The target was the antibiotic biosynthesis monooxygenase from the Terrabacteria group.

Target sequence: MSEITVVATIHPKPGHADALIREMQANAANVHNEPGCLHYTYHRGIDDPDAIVVIERWASEAALQDHAAAPHMAAFSARAQEHRDAPADVVRYEMVPIDGDPAKSHF

Starting minibinder sequence: MVDEDERERRRRIRQASLWIVYIIRASQYPEVPAAEIGQALEKLLEIIEGFSDEDLEEVVRESFRILRRNPGSFPFQ

Backbone model:
Amino acid sequence: MSEITVVATIHPKPGHADALIREMQANAANVHNEPGCLHYTYHRGIDDPDAIVVIERWASEAALQDHAAAPHMAAFSARAQEHRDAPADVVRYEMVPIDGDPAKSHF
Amino acid sequence: MVDEDERERRRRIRQASLWIVYIIRASQYPEVPAAEIGQALEKLLEIIEGFSDEDLEEVVRESFRILRRNPGSFPFQ
């Protein structure tokens, strides 16, 4: 039952950030419909609009692997390829428990 | 001017490192088409053209650092 937090850094080609974000947005419902997806949000840098990160929570390691292997992710990757300079840099975390307000200790 | 060149150099080193990581991970998964891996290799070779030995050493170190951080990750582009 180890939930996994993921931070994925996305690397658009210069001038392609808007197009890449549109492809990501078009795929969001597919990701949200995955049974193990607990959170999946996109974030754009306030000071650098080409800095894009995805913040994710997955119910288990198996859920994350199912996500990685999902046909809609392969389809998204194919559509996004022309807009990216590099593959995503994906880092996995375990959320550190906090003894405090539950509404502020979990996302 | 020098700061801008160094920023661009660091970007290209990171770019190359991420393509190397992708190639290594993707080659372990039969569902990734061979053509996709070949395209990633072509991009890597374009990026590292003209790299100094020092640049290539940094690419290798960064690639290894990324691989150790995420040993079980499926290759996302």

All structures and outcomes were computed rather than measured, with each effect judged by comparing predicted interfaces.

The first design carried Q15Y, in helix 1 of the binder, and came out far ahead in the prediction. The starting sequence could not be placed reliably on the target, whereas Y15 now lay against target H11, D85 and A86. A broad aromatic ring probably gave the helix a footing that the flexible glutamine could not. This became the working design.

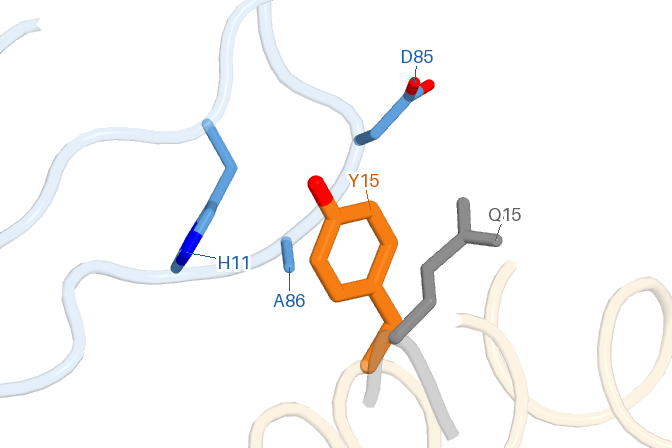
Binder substitution Q15Y beside target H11, D85 and A86, with the old side chain gray, the new one orange and target residues blue. The close-ups each come from a single predicted structure, whose polar contacts are dashed; the description keeps to bonds found in a majority of the models.

Y22L/F76L was predicted to impair binding. In helix 1, leucine kept the tyrosine's contact with target P87 but could not form its hydrogen bond to target S77. In the binder's C-terminal tail, F76 had rested on target L64 and H67, while L76 met S77 instead. The loss of either aromatic side chain could have been responsible, and neither substitution was kept.

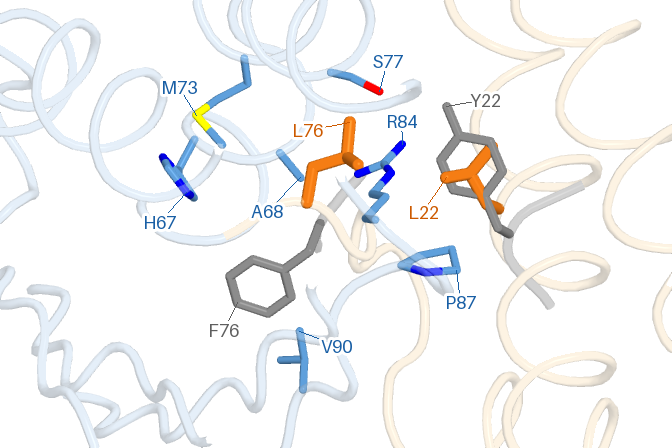
Y22L/F76L with target H67, A68, M73, S77, R84, P87 and V90.

The design with Y22D/S73Y was expected to be a weaker binder than the working design. D22 also stayed against target P87 and lost the bond to S77. Tail residue 73, which had only grazed target Q65, reached L64 and V90 as a tyrosine. The tail gained backbone hydrogen bonds, but binder W19, E36 and K43 lost contacts with target Q81, suggesting a poor trade. The pair was set aside.

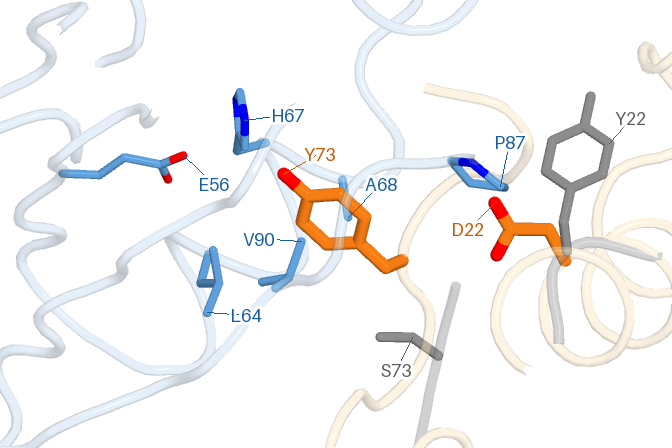
Y22D/S73Y near target L64, P87 and V90, with the old binder overlaid on the new pose.

E31H/K43Y/R69H left predicted binding about the same and was not adopted. Binder H31, in the loop after helix 1, turned a marginal contact into a hydrogen bond to the backbone of target A69. In helix 2, Y43 removed a positive charge near target K13 and retained a bond to the Q81 backbone. In helix 3, H69 gave up the arginine's salt bridge with target D89 and made a backbone hydrogen bond to target R92. Gains and losses may have cancelled.

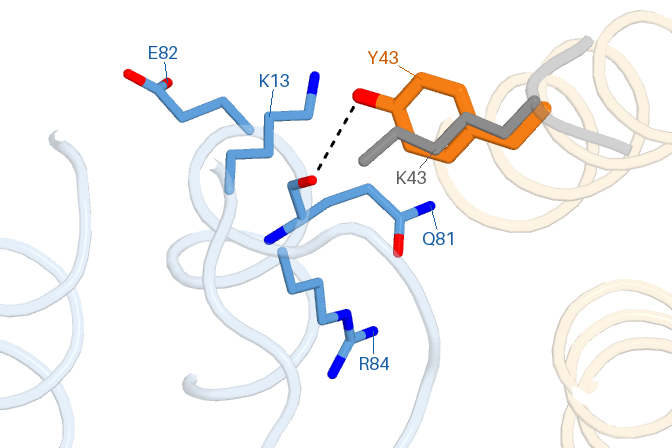
K43Y with target K13, Q81, E82 and R84.

With E31G/Q77F, the design came out level in the prediction. Glycine lost the glutamate's faint contacts with target A69 and A74. At the binder's terminus, the loosely engaged glutamine gave way to a phenylalanine that lay against target H67, M73, A88 and V90 and formed backbone hydrogen bonds to R84 and A88. The added contact brought no net benefit, and the working design was unchanged.

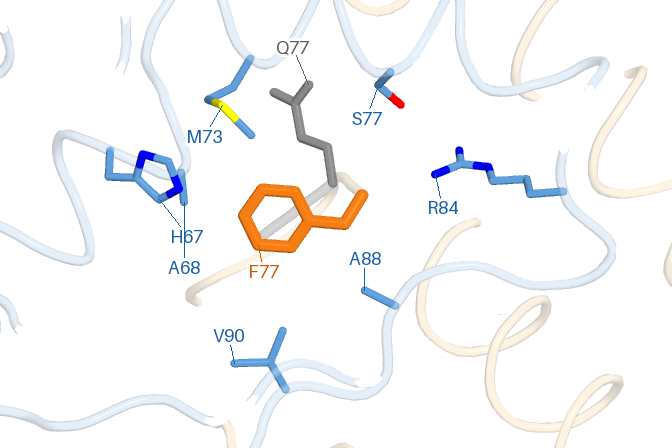
Q77F among target H67, M73, R84, A88 and V90.

L18E/E36R/K43R fell far behind in the prediction, leaving no dependable model of the complex. Binder L18 had covered target A86, P87 and D89, so a glutamate there would bring like charges together. Binder E36 had formed a salt bridge with target R84, which arginine would repel, and R43 kept a positive charge where the lysine had neared target K13. These conflicts were plausible causes, but could not be separated. All three substitutions were dropped.

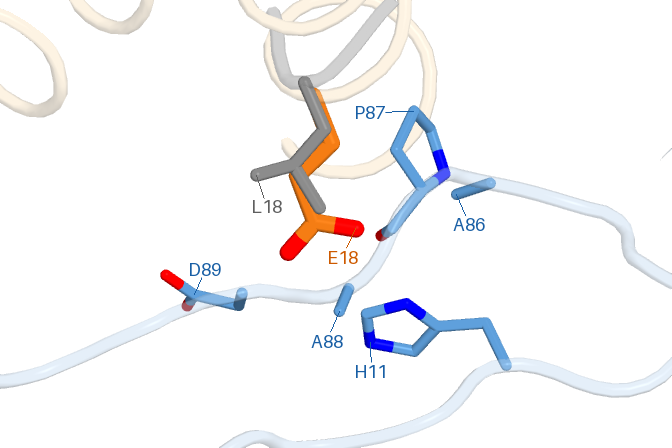
L18E overlaid on the earlier design's pose, beside target A86, P87 and D89.

On its own, E31G was predicted to impair binding and was not retained. Although the glutamate had only brushed target A69 and A74, its removal also cost the contacts of binder Y29 with target A69, binder L18 with target A86, and binder W19 with target Q81. Glycine may have loosened the loop that positioned these residues. The result also suggested that Q77F had offset this cost when the two were paired.

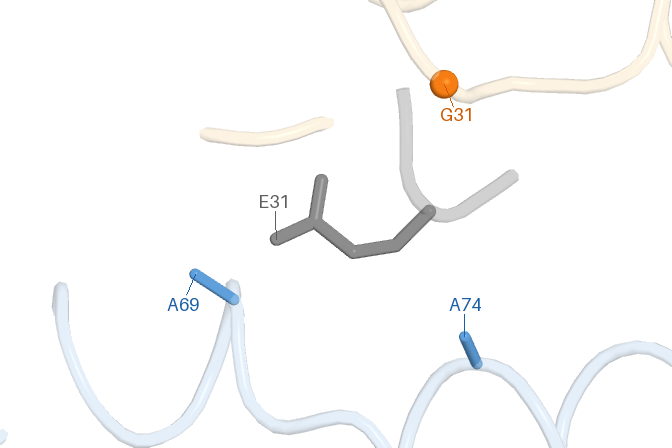
E31G with target A69 and A74.

Y29F/E36Q made no appreciable difference to predicted binding. Binder F29 lost the tyrosine's contact with target A69. Binder Q36 still touched target A78, but lacked the salt bridge to R84 and the hydrogen bonds to S77 and Q81. Either these polar interactions were worth little, or new packing by binder F74 and F76 compensated. The working design still carried only Q15Y.

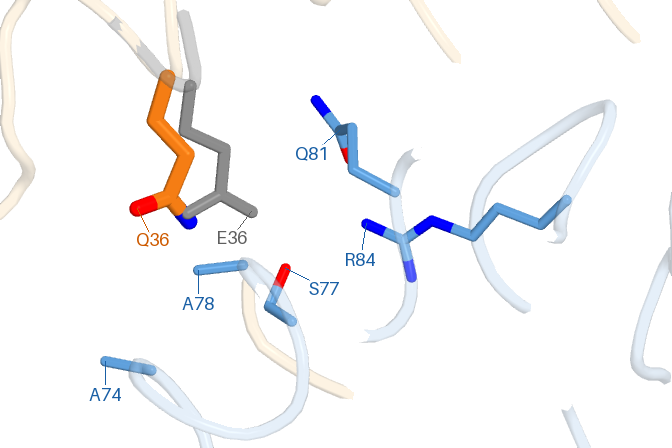
E36Q with target A74, S77, A78, Q81 and R84.

Y15H gave a design expected to bind more weakly. Histidine reached only target A86, where tyrosine had also covered H11 and D85, and the neighboring binder R14 lost its hydrogen bond to target H11. The smaller, more polar ring apparently could not span this patch, so Y15 stayed.

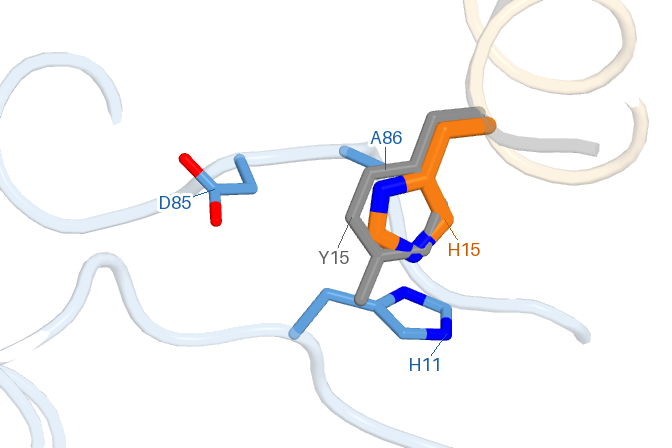
Y15H with target H11, D85 and A86.

The tail substitution P75I was predicted neither to improve nor to impair binding. Proline had made only glancing contact with target L64, H67 and A68, and isoleucine found no consistent partner. A larger hydrophobic group probably offered little without a surface to lie against, and P75 was retained.

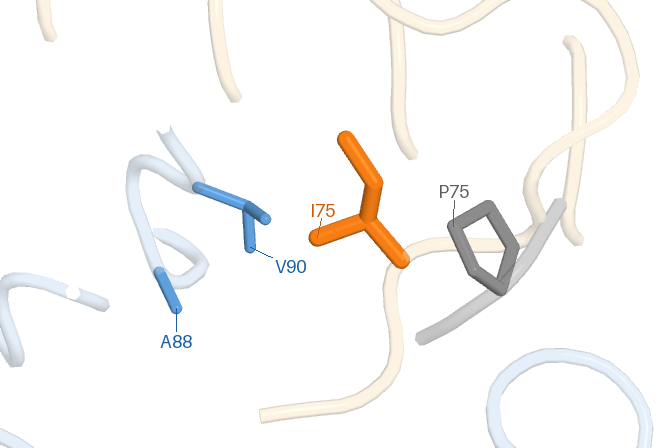
P75I near target A88 and V90, with the old binder overlaid on the new pose.

K43D/F74P/Q77T came out ahead in the prediction. Binder P74 settled against target L64, A68 and V90, where phenylalanine had scarcely reached A68. Unlike the loosely held glutamine, binder T77 fitted against target E56 and H67, with a hydrogen bond to E56 and backbone bonds to target Y40 and H67. Proline's rigidity and threonine's short polar side chain may together have seated the tail. Binder D43 gave up the lysine's bonds to the target backbone, but also removed the like charge near target K13. No substitution could be credited alone, and all three entered the working design.

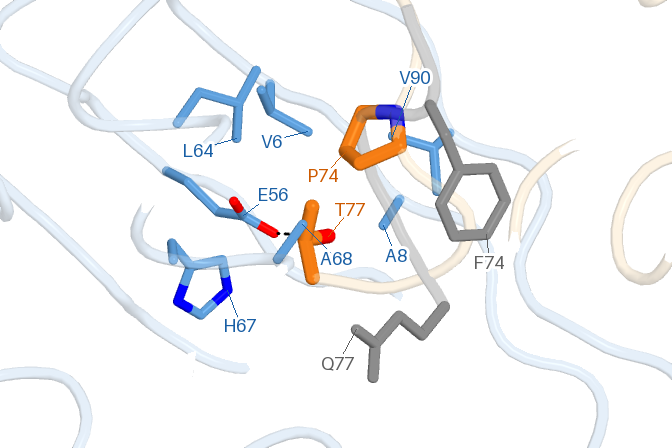
F74P/Q77T among target E56, L64, H67, A68 and V90, with the old binder overlaid on the new pose.

Against this new background, L18Q/N70H was predicted to impair binding severely. Binder L18 had lain on target P87 and D89, and binder N70 on target V91, but the variant could not be positioned with confidence. As with L18E, a polar group replaced the leucine, consistent with a need for nonpolar packing there, although neither design tested that position alone. Both substitutions were discarded.

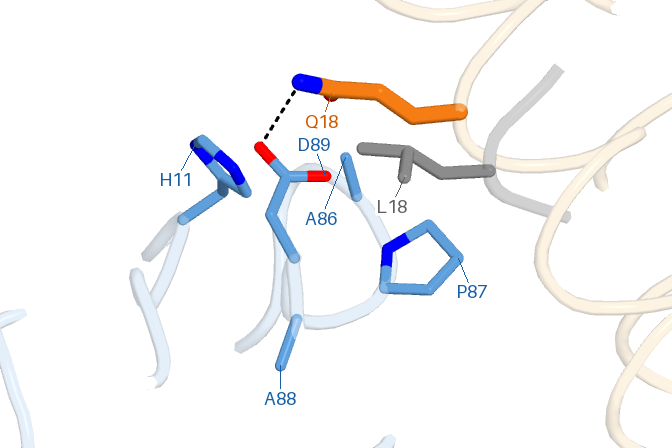
L18Q with target H11, A86, P87, A88 and D89.

The Y29F/N70Y design was expected to be a much weaker binder, and it too lacked a reliable placement. F29 had no hydroxyl for the bond that binder Y29 now made to target Q65, while Y70 introduced a bulky ring where asparagine had met target V91. The earlier tolerance of Y29F cast suspicion on position 70, but that design predated the Q65 bond, so either substitution might have mattered. Neither was carried forward.

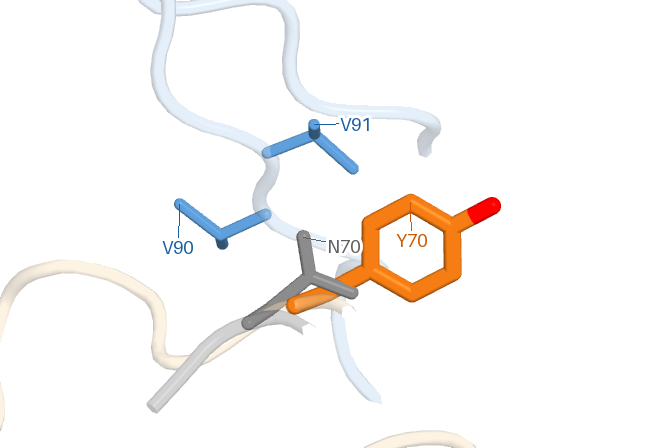
N70Y overlaid on the earlier design's pose, beside target V90 and V91.

E36L/S63T was predicted to improve binding. In helix 2, leucine exchanged the glutamate's hydrogen bond to target S77 and salt bridge to R84 for packing across target A74, S77 and A78. Binder P33 also gained contact with A74. This alanine-rich face of the target helix seemed well suited to a nonpolar partner. Binder residue 63, in helix 3, made no lasting contact before or after, making E36L the likelier, though unproven, cause. Both joined the working design.

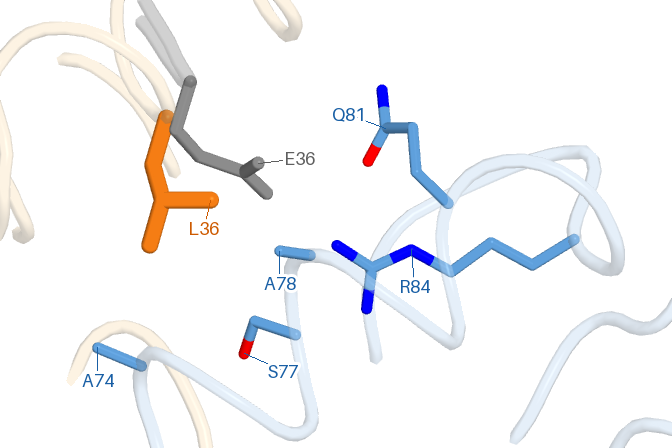
E36L with target A74, S77, A78, Q81 and R84.

F76Y came out far behind in the prediction. Phenylalanine had rested on target A68, M73 and S77; tyrosine instead lay among target A8, E56, L64, H67 and V90 and formed a hydrogen bond to E56. Meanwhile, binder Y29 lost its packing on target A68 and A69, and binder S73 lost its bond to the backbone of target V90. The hydroxyl may have drawn the ring toward the site used by binder T77, disturbing the wider fit despite the new contacts. F76 was kept.

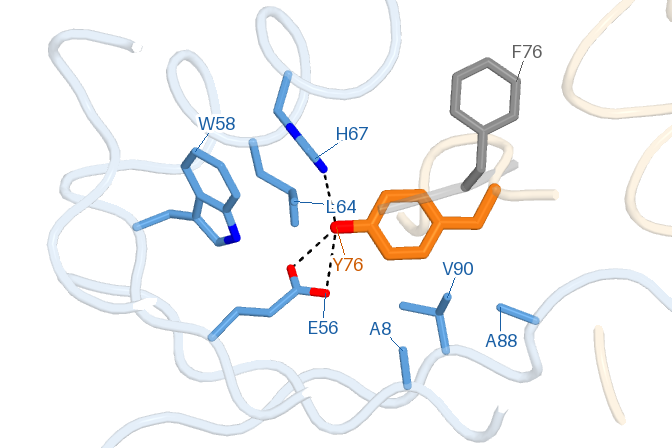
F76Y among target A8, E56, L64, H67 and V90.

With E31G/E58A, binding was expected to weaken, and the pair was not adopted. Binder E31 had by now come to rest on target A69, a contact that glycine lost. Binder residue 58, in helix 3, had no stable target contact in either form. The result agreed with that of E31G alone, although a contribution from E58A could not be excluded.

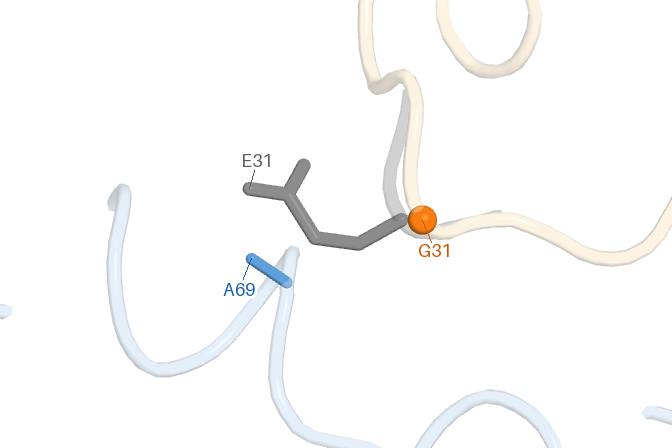
E31G with target A69.

The best design overall combined Q15Y/E36L/K43D/S63T/F74P/Q77T. It came out far ahead of the start in the prediction, with a confidently modelled interface.

Final sequence: MVDEDERERRRRIRYASLWIVYIIRASQYPEVPAALIGQALEDLLEIIEGFSDEDLEEVVRETFRILRRNPGSPPFT

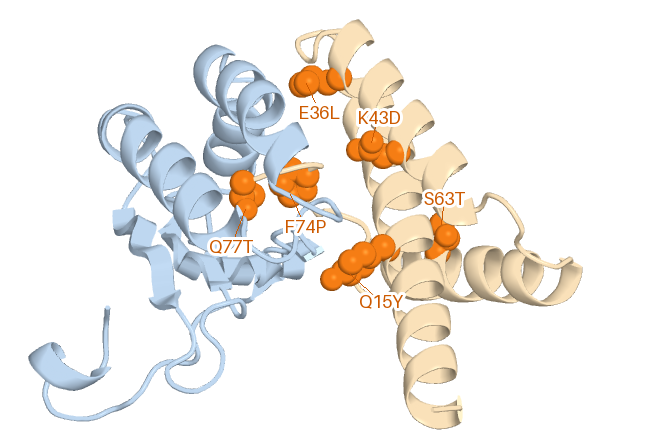
The final complex, with the target pale blue, the binder pale orange and side chains that differ from the start as orange spheres.

The predictions favored, most clearly, a large aromatic side chain at binder position 15, where tyrosine covered target H11, D85 and A86. Binder L18, W19 and Y22 extended this packing around target P87. Evidence from combined substitutions supported a nonpolar residue at binder position 36 against target A74 and A78, and a tail with compact P74 against target L64 and V90 and small, polar T77 at target E56 and H67. Position 76 fared best as phenylalanine. The predictions argued against histidine at 15, glycine at 31 and tyrosine at 76, and, less certainly, against polar residues at 18, smaller residues at 22 and rings at 70. Added contacts did not by themselves improve predicted binding; they appeared to help only when they suited the fit of the whole binder.